Residue choices for a minibinder against a FeoA-like domain protein

The target is a ferrous iron transporter FeoA-like domain-containing protein from Thermodesulfobacteriota; FeoA proteins are associated with bacterial iron uptake.

Target sequence: MENTHHQHLPPAFPLAMATEGESVRIVSLRQGRKIQEKLLSMGIKVNDKIEVIHRQGKGAILIAKGSNRYAFGGGMALKIEVTREN

The site combines two surfaces. One is mostly nonpolar: Ile35, Leu39 and Met42 on a helix, with Tyr70, Ala71 and Phe72 on a strand. The other runs from His54 and Gln56 through the Gly57-Lys58 turn to Ala60, Ile61 and Leu62. Lys38 and Arg69 add positive charge, and Gly73 to Gly75 offer exposed backbone.

The binder is a 91-residue minibinder, and it is the first incumbent.

Starting binder sequence: SEEEERFFKTVLEIVELIEELGEVLEKEEIDYERARELVRRILELFRELEKIPEPEENYTIVVSGKGLDAIGLLGEVESKRRKLLRKFEKQ

In silico complex, binder last:
């Protein structure tokens, strides 16, 4: 009984739970259209690749996308879903 | 750099406290003593942040709107903090 799993995608998890140094891909923004549009205006969208630079406390997180840095509070970070990109 | 890391670690501590302030202010019964303590600590951290060289990287800070509004109202009397608050966005 073994089919290959080479096309199996990693499970999604909240950005708030990502580990420092990890590269992740945004797969979902669990927010309404207004918030999604605001994130897009700041340069953040689904399928973006980001690196987790630093975490603090209950979910505050600093990420890098290219030369830009974004600090998110835990509430927002819980609603951004990512998968590992490594 | 070491100062850049210190800057962003201080930012993240501020972000955590602003998020908690927003949660406190959203409750049906507001714990005003806790809210005042959070405001005091946030303002102290802003003063510390102003002593650290601002990084050259482009950055944006996204936090609770209710918590940020409470801090932004107080911060309108301090011009240095107003400059830093331009980097904050409400969620």

Its first helix places Phe8, Leu12, Glu16 and Glu19 along the target, and its first strand, from Asn58 on, pairs with the target strand around Arg69 to Gly73. The structures and the outcomes are all computed: each verdict condenses how a prediction model sees the interface, and nothing here was measured at the bench.

1. Step 1 is L12V + E16Y + V62T on the starting design, and the set is predicted to be strongly harmful, so the incumbent stays. On the binder's first helix, Leu12 lies against target His54, Gln56, Ala60, Ile61 and Leu62; Val12 loses Gln56 and Ile61. Glu16 uses its side chain to hydrogen-bond the backbone of Lys58, Gly59 and Ala60, and Tyr16 makes none of those bonds. On the strand, Thr62 gives up Val62's contacts with Met42 and Phe72. A likely reason is the combined loss of nonpolar contact and hydrogen bonds, though the three mutations can't be separated.

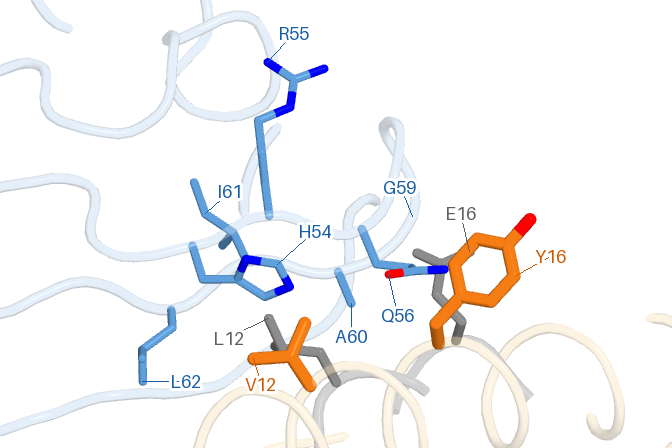
L12V and E16Y near target residues His54, Gln56, Ala60 and Leu62, with the old side chains in gray, the new ones in orange and the target's residues in blue. In every panel, a dashed line is a polar contact in that particular model; the text counts only contacts that most of the models share.

2. Step 2 tries E13H + E16D + E89M on the same incumbent. The model expects it to be harmless, with no real gain, and the incumbent is kept. Asp16, one carbon shorter than Glu16, holds only the hydrogen bond to the backbone of target Ala60 and loses its contacts with Gln56 and Gly57. His13 grazes Gln56 just as Glu13 does, and Met89, on the binder's third helix, still rests on Met42. Elsewhere, binder Glu20 forms a new salt bridge with target Lys58, which may offset what Asp16 loses.

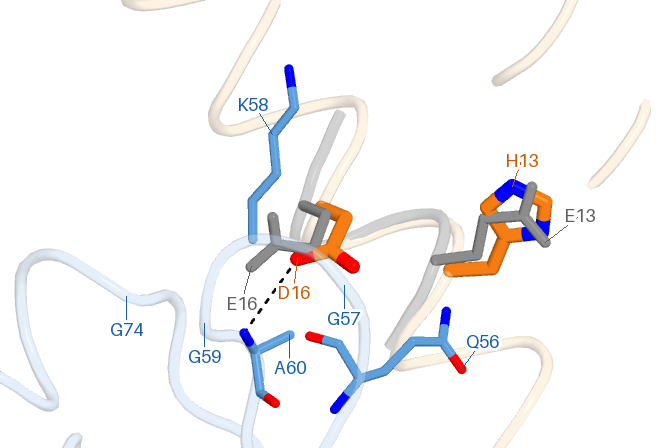
E16D and E13H near target residues Gln56, Gly57, Lys58 and Ala60.

3. Step 3 is E19Y + K90E, again on the starting design. It is predicted to be strongly harmful and is dropped. Glu19, near the end of the binder's first helix, touches target Gly73 and hydrogen-bonds the backbone of Gly75 through its side chain. Tyr19 rests on Gly75 without that bond. At position 90, the binder's own backbone loses its hydrogen bond to Lys38. Glu16 and Ile61 also lose contacts. The lost polar bonds probably matter, but the share of each mutation is unknown.

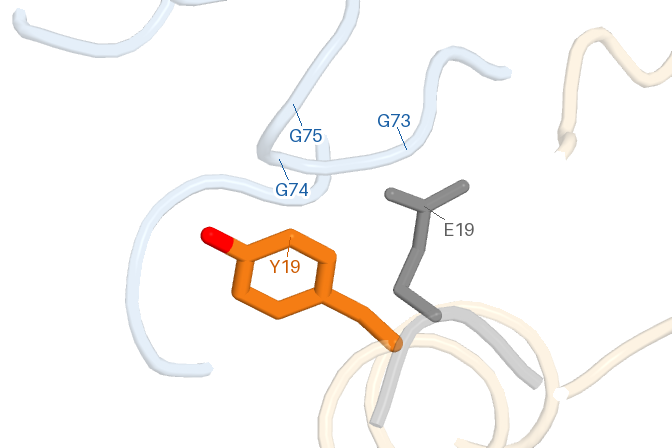
E19Y near target residues Gly73, Gly74 and Gly75.

4. Step 4 puts T60F + I61F + V62I into the binder's first strand. This is predicted to be harmful, though less severely than step 3, and the incumbent stands. Phe60 keeps Met42 and Tyr70 and adds Asn68. Ile62 keeps Met42 and Phe72 and adds Leu39, Tyr70 and Met76. Both keep their backbone pairing with the target strand. Phe61, however, only grazes Ala71, where Ile61 sits firmly against it. On balance the contacts grow, so they don't explain the verdict.

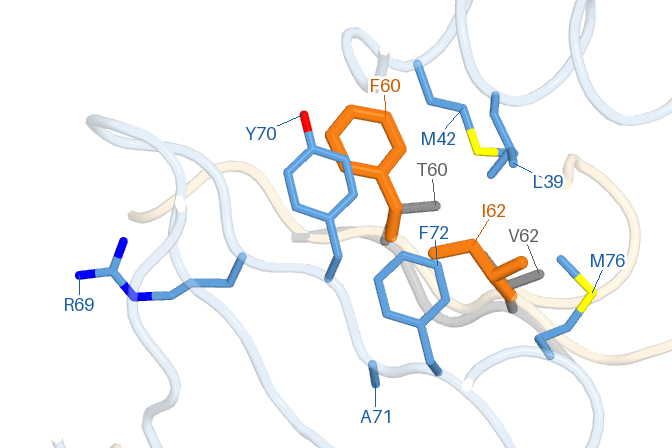
V62I and T60F near target residues Leu39, Met42, Tyr70, Phe72 and Met76.

5. Step 5 is E3D + T60Y, also on the starting design. The pair is predicted to be helpful, and it becomes the new incumbent. Residue 3 has no steady target contact before or after. Tyr60 keeps what Thr60 has: Met42, Tyr70 and the backbone pairing with Arg69 and Ala71. Tyrosine's larger aromatic side chain can cover more of this nonpolar patch than threonine, which may be why it helps. Elsewhere, Leu12 gains Ala71 and Glu89 gains a salt bridge with Lys38.

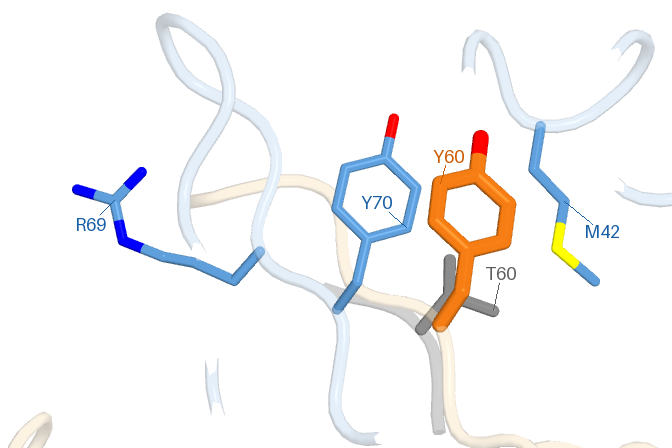
T60Y near target residues Met42, Arg69 and Tyr70.

6. Step 6 takes the new incumbent and applies Y60I + K66P + R82K. The prediction is strongly harmful, and the incumbent is unchanged. Ile60 keeps every listed contact of Tyr60, namely Met42, Tyr70 and the backbone pairing with Arg69 and Ala71. Positions 66, in a loop, and 82, on the third helix, have no steady target contact either way. The only listed loss is binder Val15 leaving Ala60, which is too little to explain so large a drop.

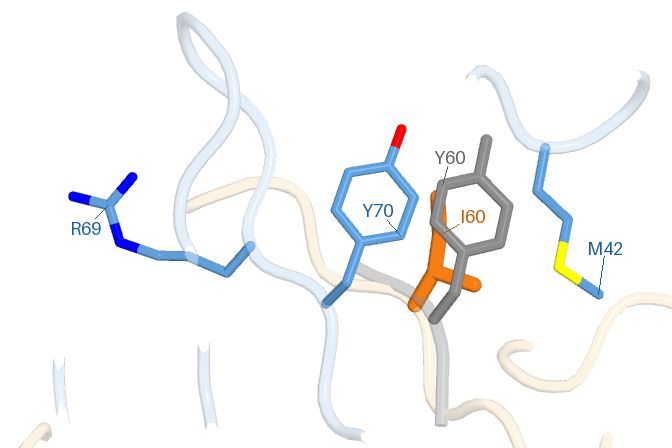
Y60I, from the set that includes K66P and R82K, near target residues Met42, Arg69 and Tyr70.

7. Step 7 returns to the same position with Y60I + E78R + R81M. This time the set is predicted to be helpful, and it becomes the incumbent. Ile60 keeps Met42, Tyr70 and the strand pairing and now reaches Asn68 as well. Residues 78 and 81, on the third helix, have no steady target contact. On the first helix, Phe8 trades Arg69 for His54, the backbone of Lys9 hydrogen-bonds Gln56, and Val15 moves from Ala60 to Ala71. A branched nonpolar side chain plausibly suits the patch, and Y60I alone is unlikely to be what sinks step 6.

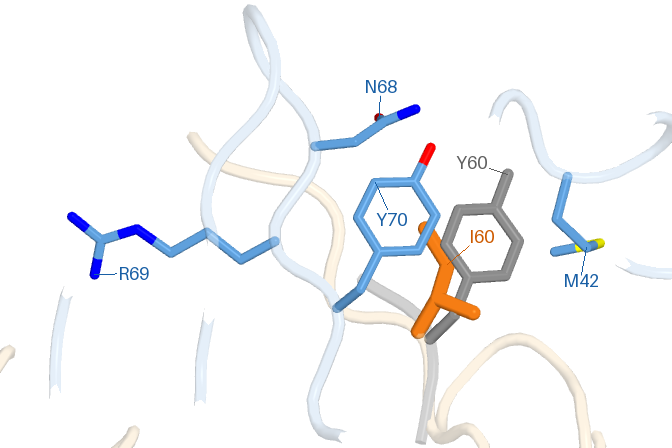
Y60I, from the set that includes E78R and R81M, near target residues Met42, Asn68, Arg69 and Tyr70.

8. Step 8 is V62L + D69E, and it is predicted to be harmless but no better, so it isn't carried forward. Leu62 keeps all of Val62's contacts: Leu39, Tyr70, Phe72, Met76 and the backbone pairing with Ala71 and Gly73. On the binder's second strand, Asp69 only grazes Ile35, while Glu69 lies against it and forms a salt bridge with Lys38. Against that, binder Leu73 loses Met42, which may cancel the gain.

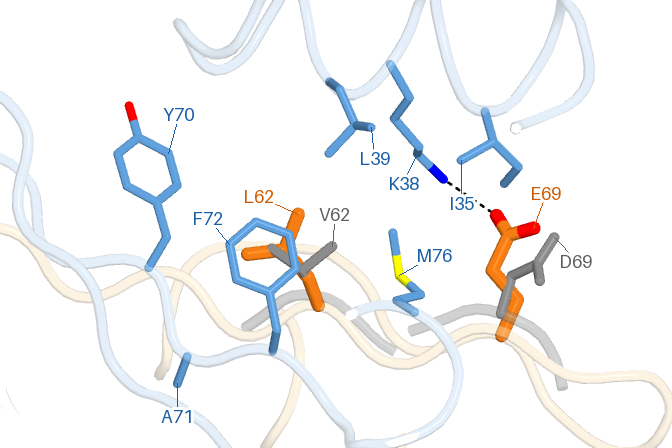
V62L and D69E near target residues Ile35, Lys38, Leu39, Tyr70, Phe72 and Met76.

9. Step 9 combines L12K + E19K + I71V, and the model calls it strongly harmful; the incumbent remains. Lys12 keeps only Ala60 out of Leu12's six target neighbors. Lys19 grazes Gly75, losing Glu19's side-chain hydrogen bonds to the backbone of Gly74 and Gly75. Val71, on the second strand, keeps Lys38 but loses Ile35. Lys9 also lets go of His54 and Gln56. A charged side chain in place of Leu12 is a poor match for a largely nonpolar pocket, though it shares the blame with two other mutations.

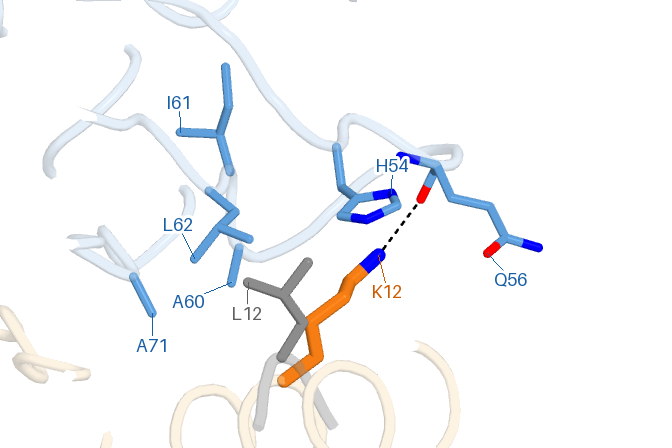
L12K near target residues His54, Gln56, Ala60, Ile61, Leu62 and Ala71.

10. Step 10 is E16K + I60V + I71Q, predicted to be strongly harmful and not kept. Lys16 rests on Gln56 but loses Glu16's side-chain hydrogen bond to the backbone of Gly57. Val60, slightly smaller than Ile60, holds Met42, Tyr70 and the strand pairing but loses Asn68. Gln71 loses both of Ile71's neighbors, Ile35 and Lys38. Putting a polar side chain at 71 probably costs nonpolar contact, but no single mutation is isolated here.

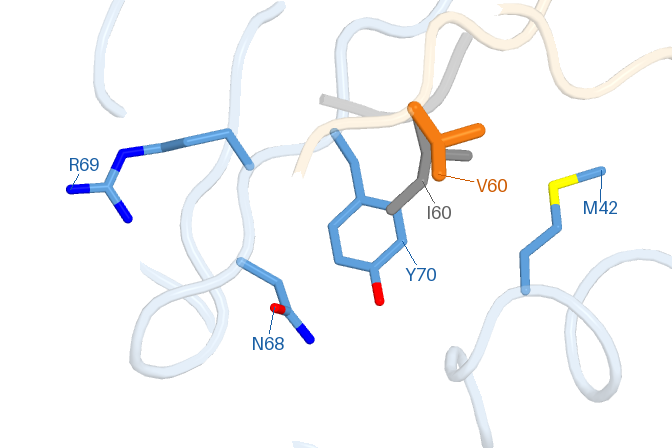
I60V near target residues Met42, Asn68, Arg69 and Tyr70.

11. Step 11 brings in I60R + I71M + L73K, and again the prediction is strongly harmful, leaving the incumbent in place. Arg60 still lies along Met42 and Tyr70 and keeps the backbone pairing, but it loses Asn68. Met71 has no steady contact where Ile71 meets Ile35 and Lys38, and Lys73 loses Leu73's contact with Met42. Two new positive charges beside a nonpolar patch that already has Lys38 nearby are a plausible cause.

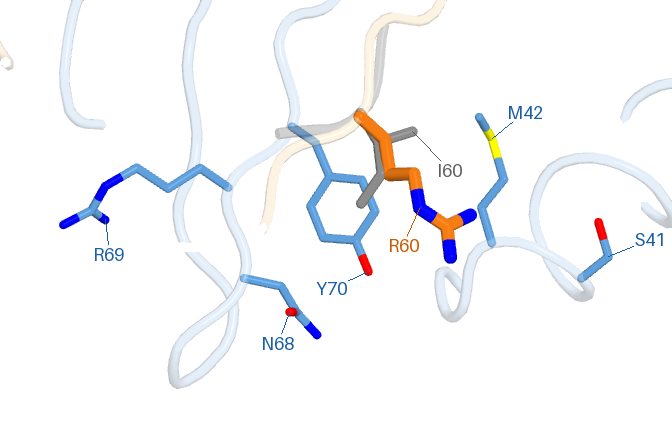
I60R near target residues Met42, Asn68, Arg69 and Tyr70.

12. Step 12 is I60A + S64T + D69N. It is predicted to be harmless, with no gain to carry forward. Ala60 keeps Tyr70 and the backbone pairing but loses Met42 and Asn68. Thr64, further along the same strand, keeps Ser64's contact with Met76 and adds Ile35. Asn69 grazes Ile35 just as Asp69 does. Ile71 gains Met42 while Leu73 loses it. The small gains around Ile35 and Met42 may make up for the trimmed side chain at 60.

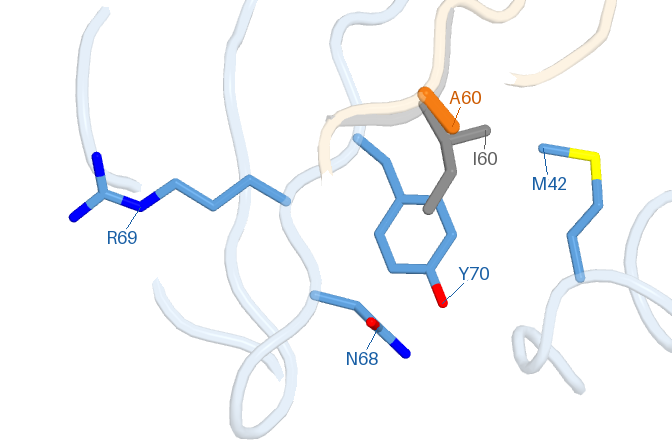
I60A near target residues Met42, Asn68, Arg69 and Tyr70.

13. Step 13 is S64Y + G72Q, and it is predicted to be harmful, so the incumbent holds. Tyr64 swaps Ser64's neighbor Met76 for Ile35. Gln72, on the second strand, grazes Met42 as Gly72 does. Nearby, Ile71 leaves Ile35 for Leu39 and Met42. The bulk of tyrosine may be what displaces Ile71, but the contact changes are mixed and don't settle the matter.

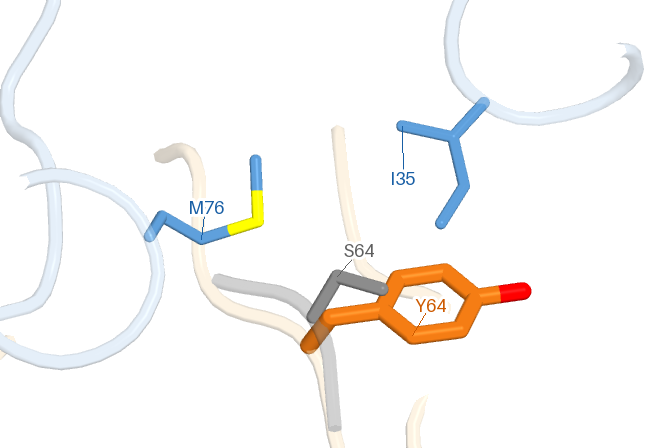
S64Y near target residues Ile35 and Met76.

14. Step 14 pairs E57H + V62M. The model sees it as harmless, and the incumbent is kept. His57, in the loop before the binder's first strand, still lies against Ser67 and Arg69 but lacks Glu57's salt bridge with Arg69. Met62 keeps Leu39, Tyr70, Phe72 and the backbone pairing, and it exchanges Met76 for Met42. One nonpolar side chain replaces another at 62, which fits the flat result.

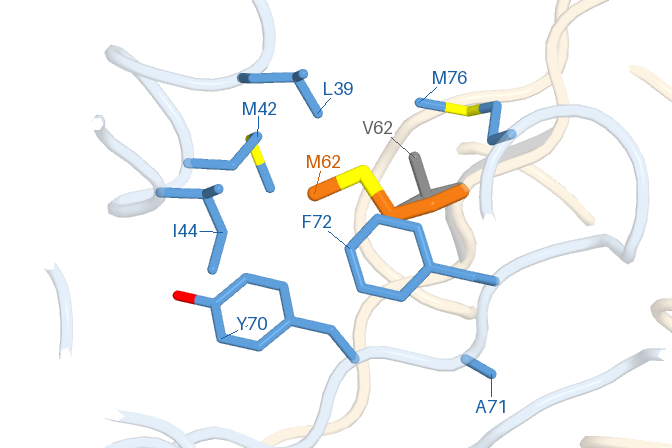
V62M near target residues Leu39, Met42, Tyr70, Phe72 and Met76.

15. Step 15 is E57D + I61E, predicted to be strongly harmful and set aside. Asp57 only grazes Ser67 and loses both the contact and the salt bridge with Arg69. Glu61 grazes Met42, Arg69 and Ala71, where Ile61 grazes Ala71 alone. Next door, Asn58 loses its backbone pairing with Ser67, and Phe8 and Lys9 both leave His54. Step 14 also lacks the salt bridge, so its loss alone is an unlikely cause; a charge at 61 beside nonpolar residues may add to the damage.

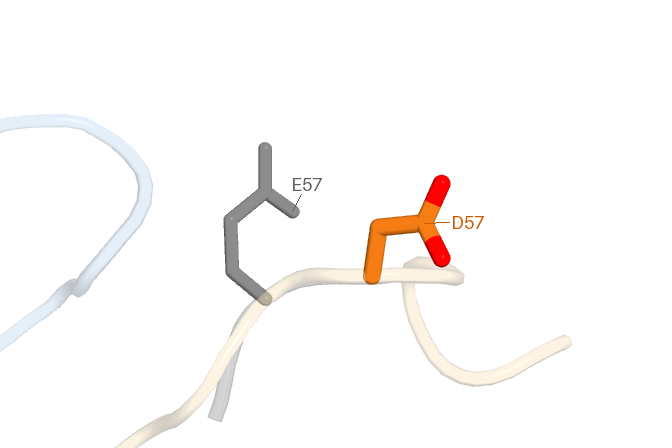
E57D, with the old binder laid onto the new pose and no target residue close enough to be drawn.

16. Step 16 is F8Y + L12K + I71L, and it is predicted to be strongly harmful, so the incumbent stays. Tyr8 keeps Phe8's neighbors Ile53, His54 and Leu62. Lys12 keeps His54 and Ala60 and hydrogen-bonds the backbone of Ala60 through its side chain, but it loses Gln56, Ile61, Leu62 and Ala71. Leu71 has no steady target contact. As in step 9, a charged side chain replaces a nonpolar one at 12, and one new hydrogen bond probably doesn't repay that.

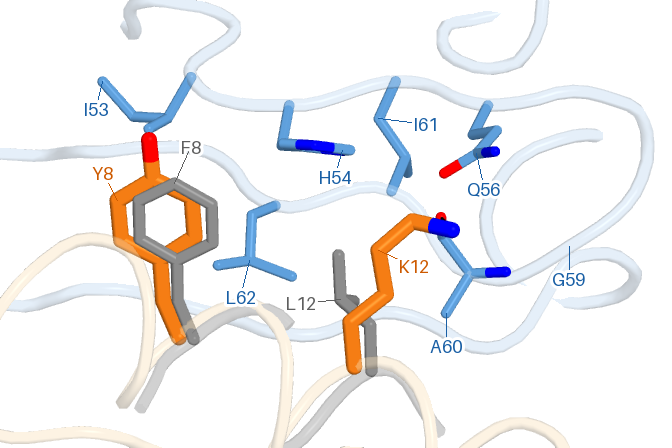
L12K and F8Y near target residues Ile53, His54, Gln56, Ala60, Ile61 and Leu62.

The overall best is therefore the design from step 7, predicted to be far better than the starting one. It differs by E3D, T60I, E78R and R81M, and only residue 60 of these has steady contact with the target.

Final binder sequence: SEDEERFFKTVLEIVELIEELGEVLEKEEIDYERARELVRRILELFRELEKIPEPEENYIIVVSGKGLDAIGLLGEVRSKMRKLLRKFEKQ

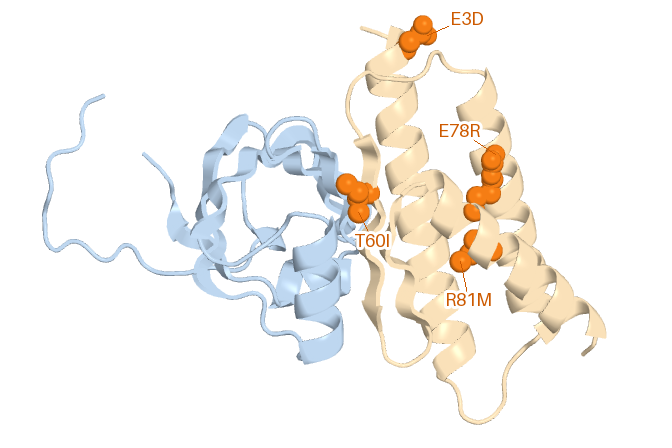
The whole final complex, with the target in pale blue, the binder in pale orange and the side chains that differ from the start as orange spheres.

What does this target want from a binder? The predictions favor a nonpolar first-helix face, with Phe8 and Leu12 set against His54, Ala60, Ile61 and Leu62. Every set that replaces Leu12, with valine or lysine, fares much worse. They also favor glutamate at 19, where its side chain can bond the glycine backbone; tyrosine and lysine both appear only in strongly harmful sets. Glutamate suits 16 too, with aspartate tolerated in one set.

On the first strand, backbone pairing with the target strand does much of the work. Position 60 favors a nonpolar side chain against Met42 and Tyr70: tyrosine and then isoleucine arrive with gains, and alanine is tolerated, but sets with phenylalanine, valine or arginine fail. Position 62 accepts valine, leucine or methionine, while threonine appears in a failing set. At 57, reaching Arg69 seems to matter more than the salt bridge itself.

On the second strand, keep Ile71 and Leu73 near Ile35, Lys38 and Met42; every set that changes Ile71 is strongly harmful. Avoid lysine at 12 or 73, glutamate at 61 and tyrosine at 64. Most of these mutations were tried in company, so treat each as a lead to test alone, not a settled rule.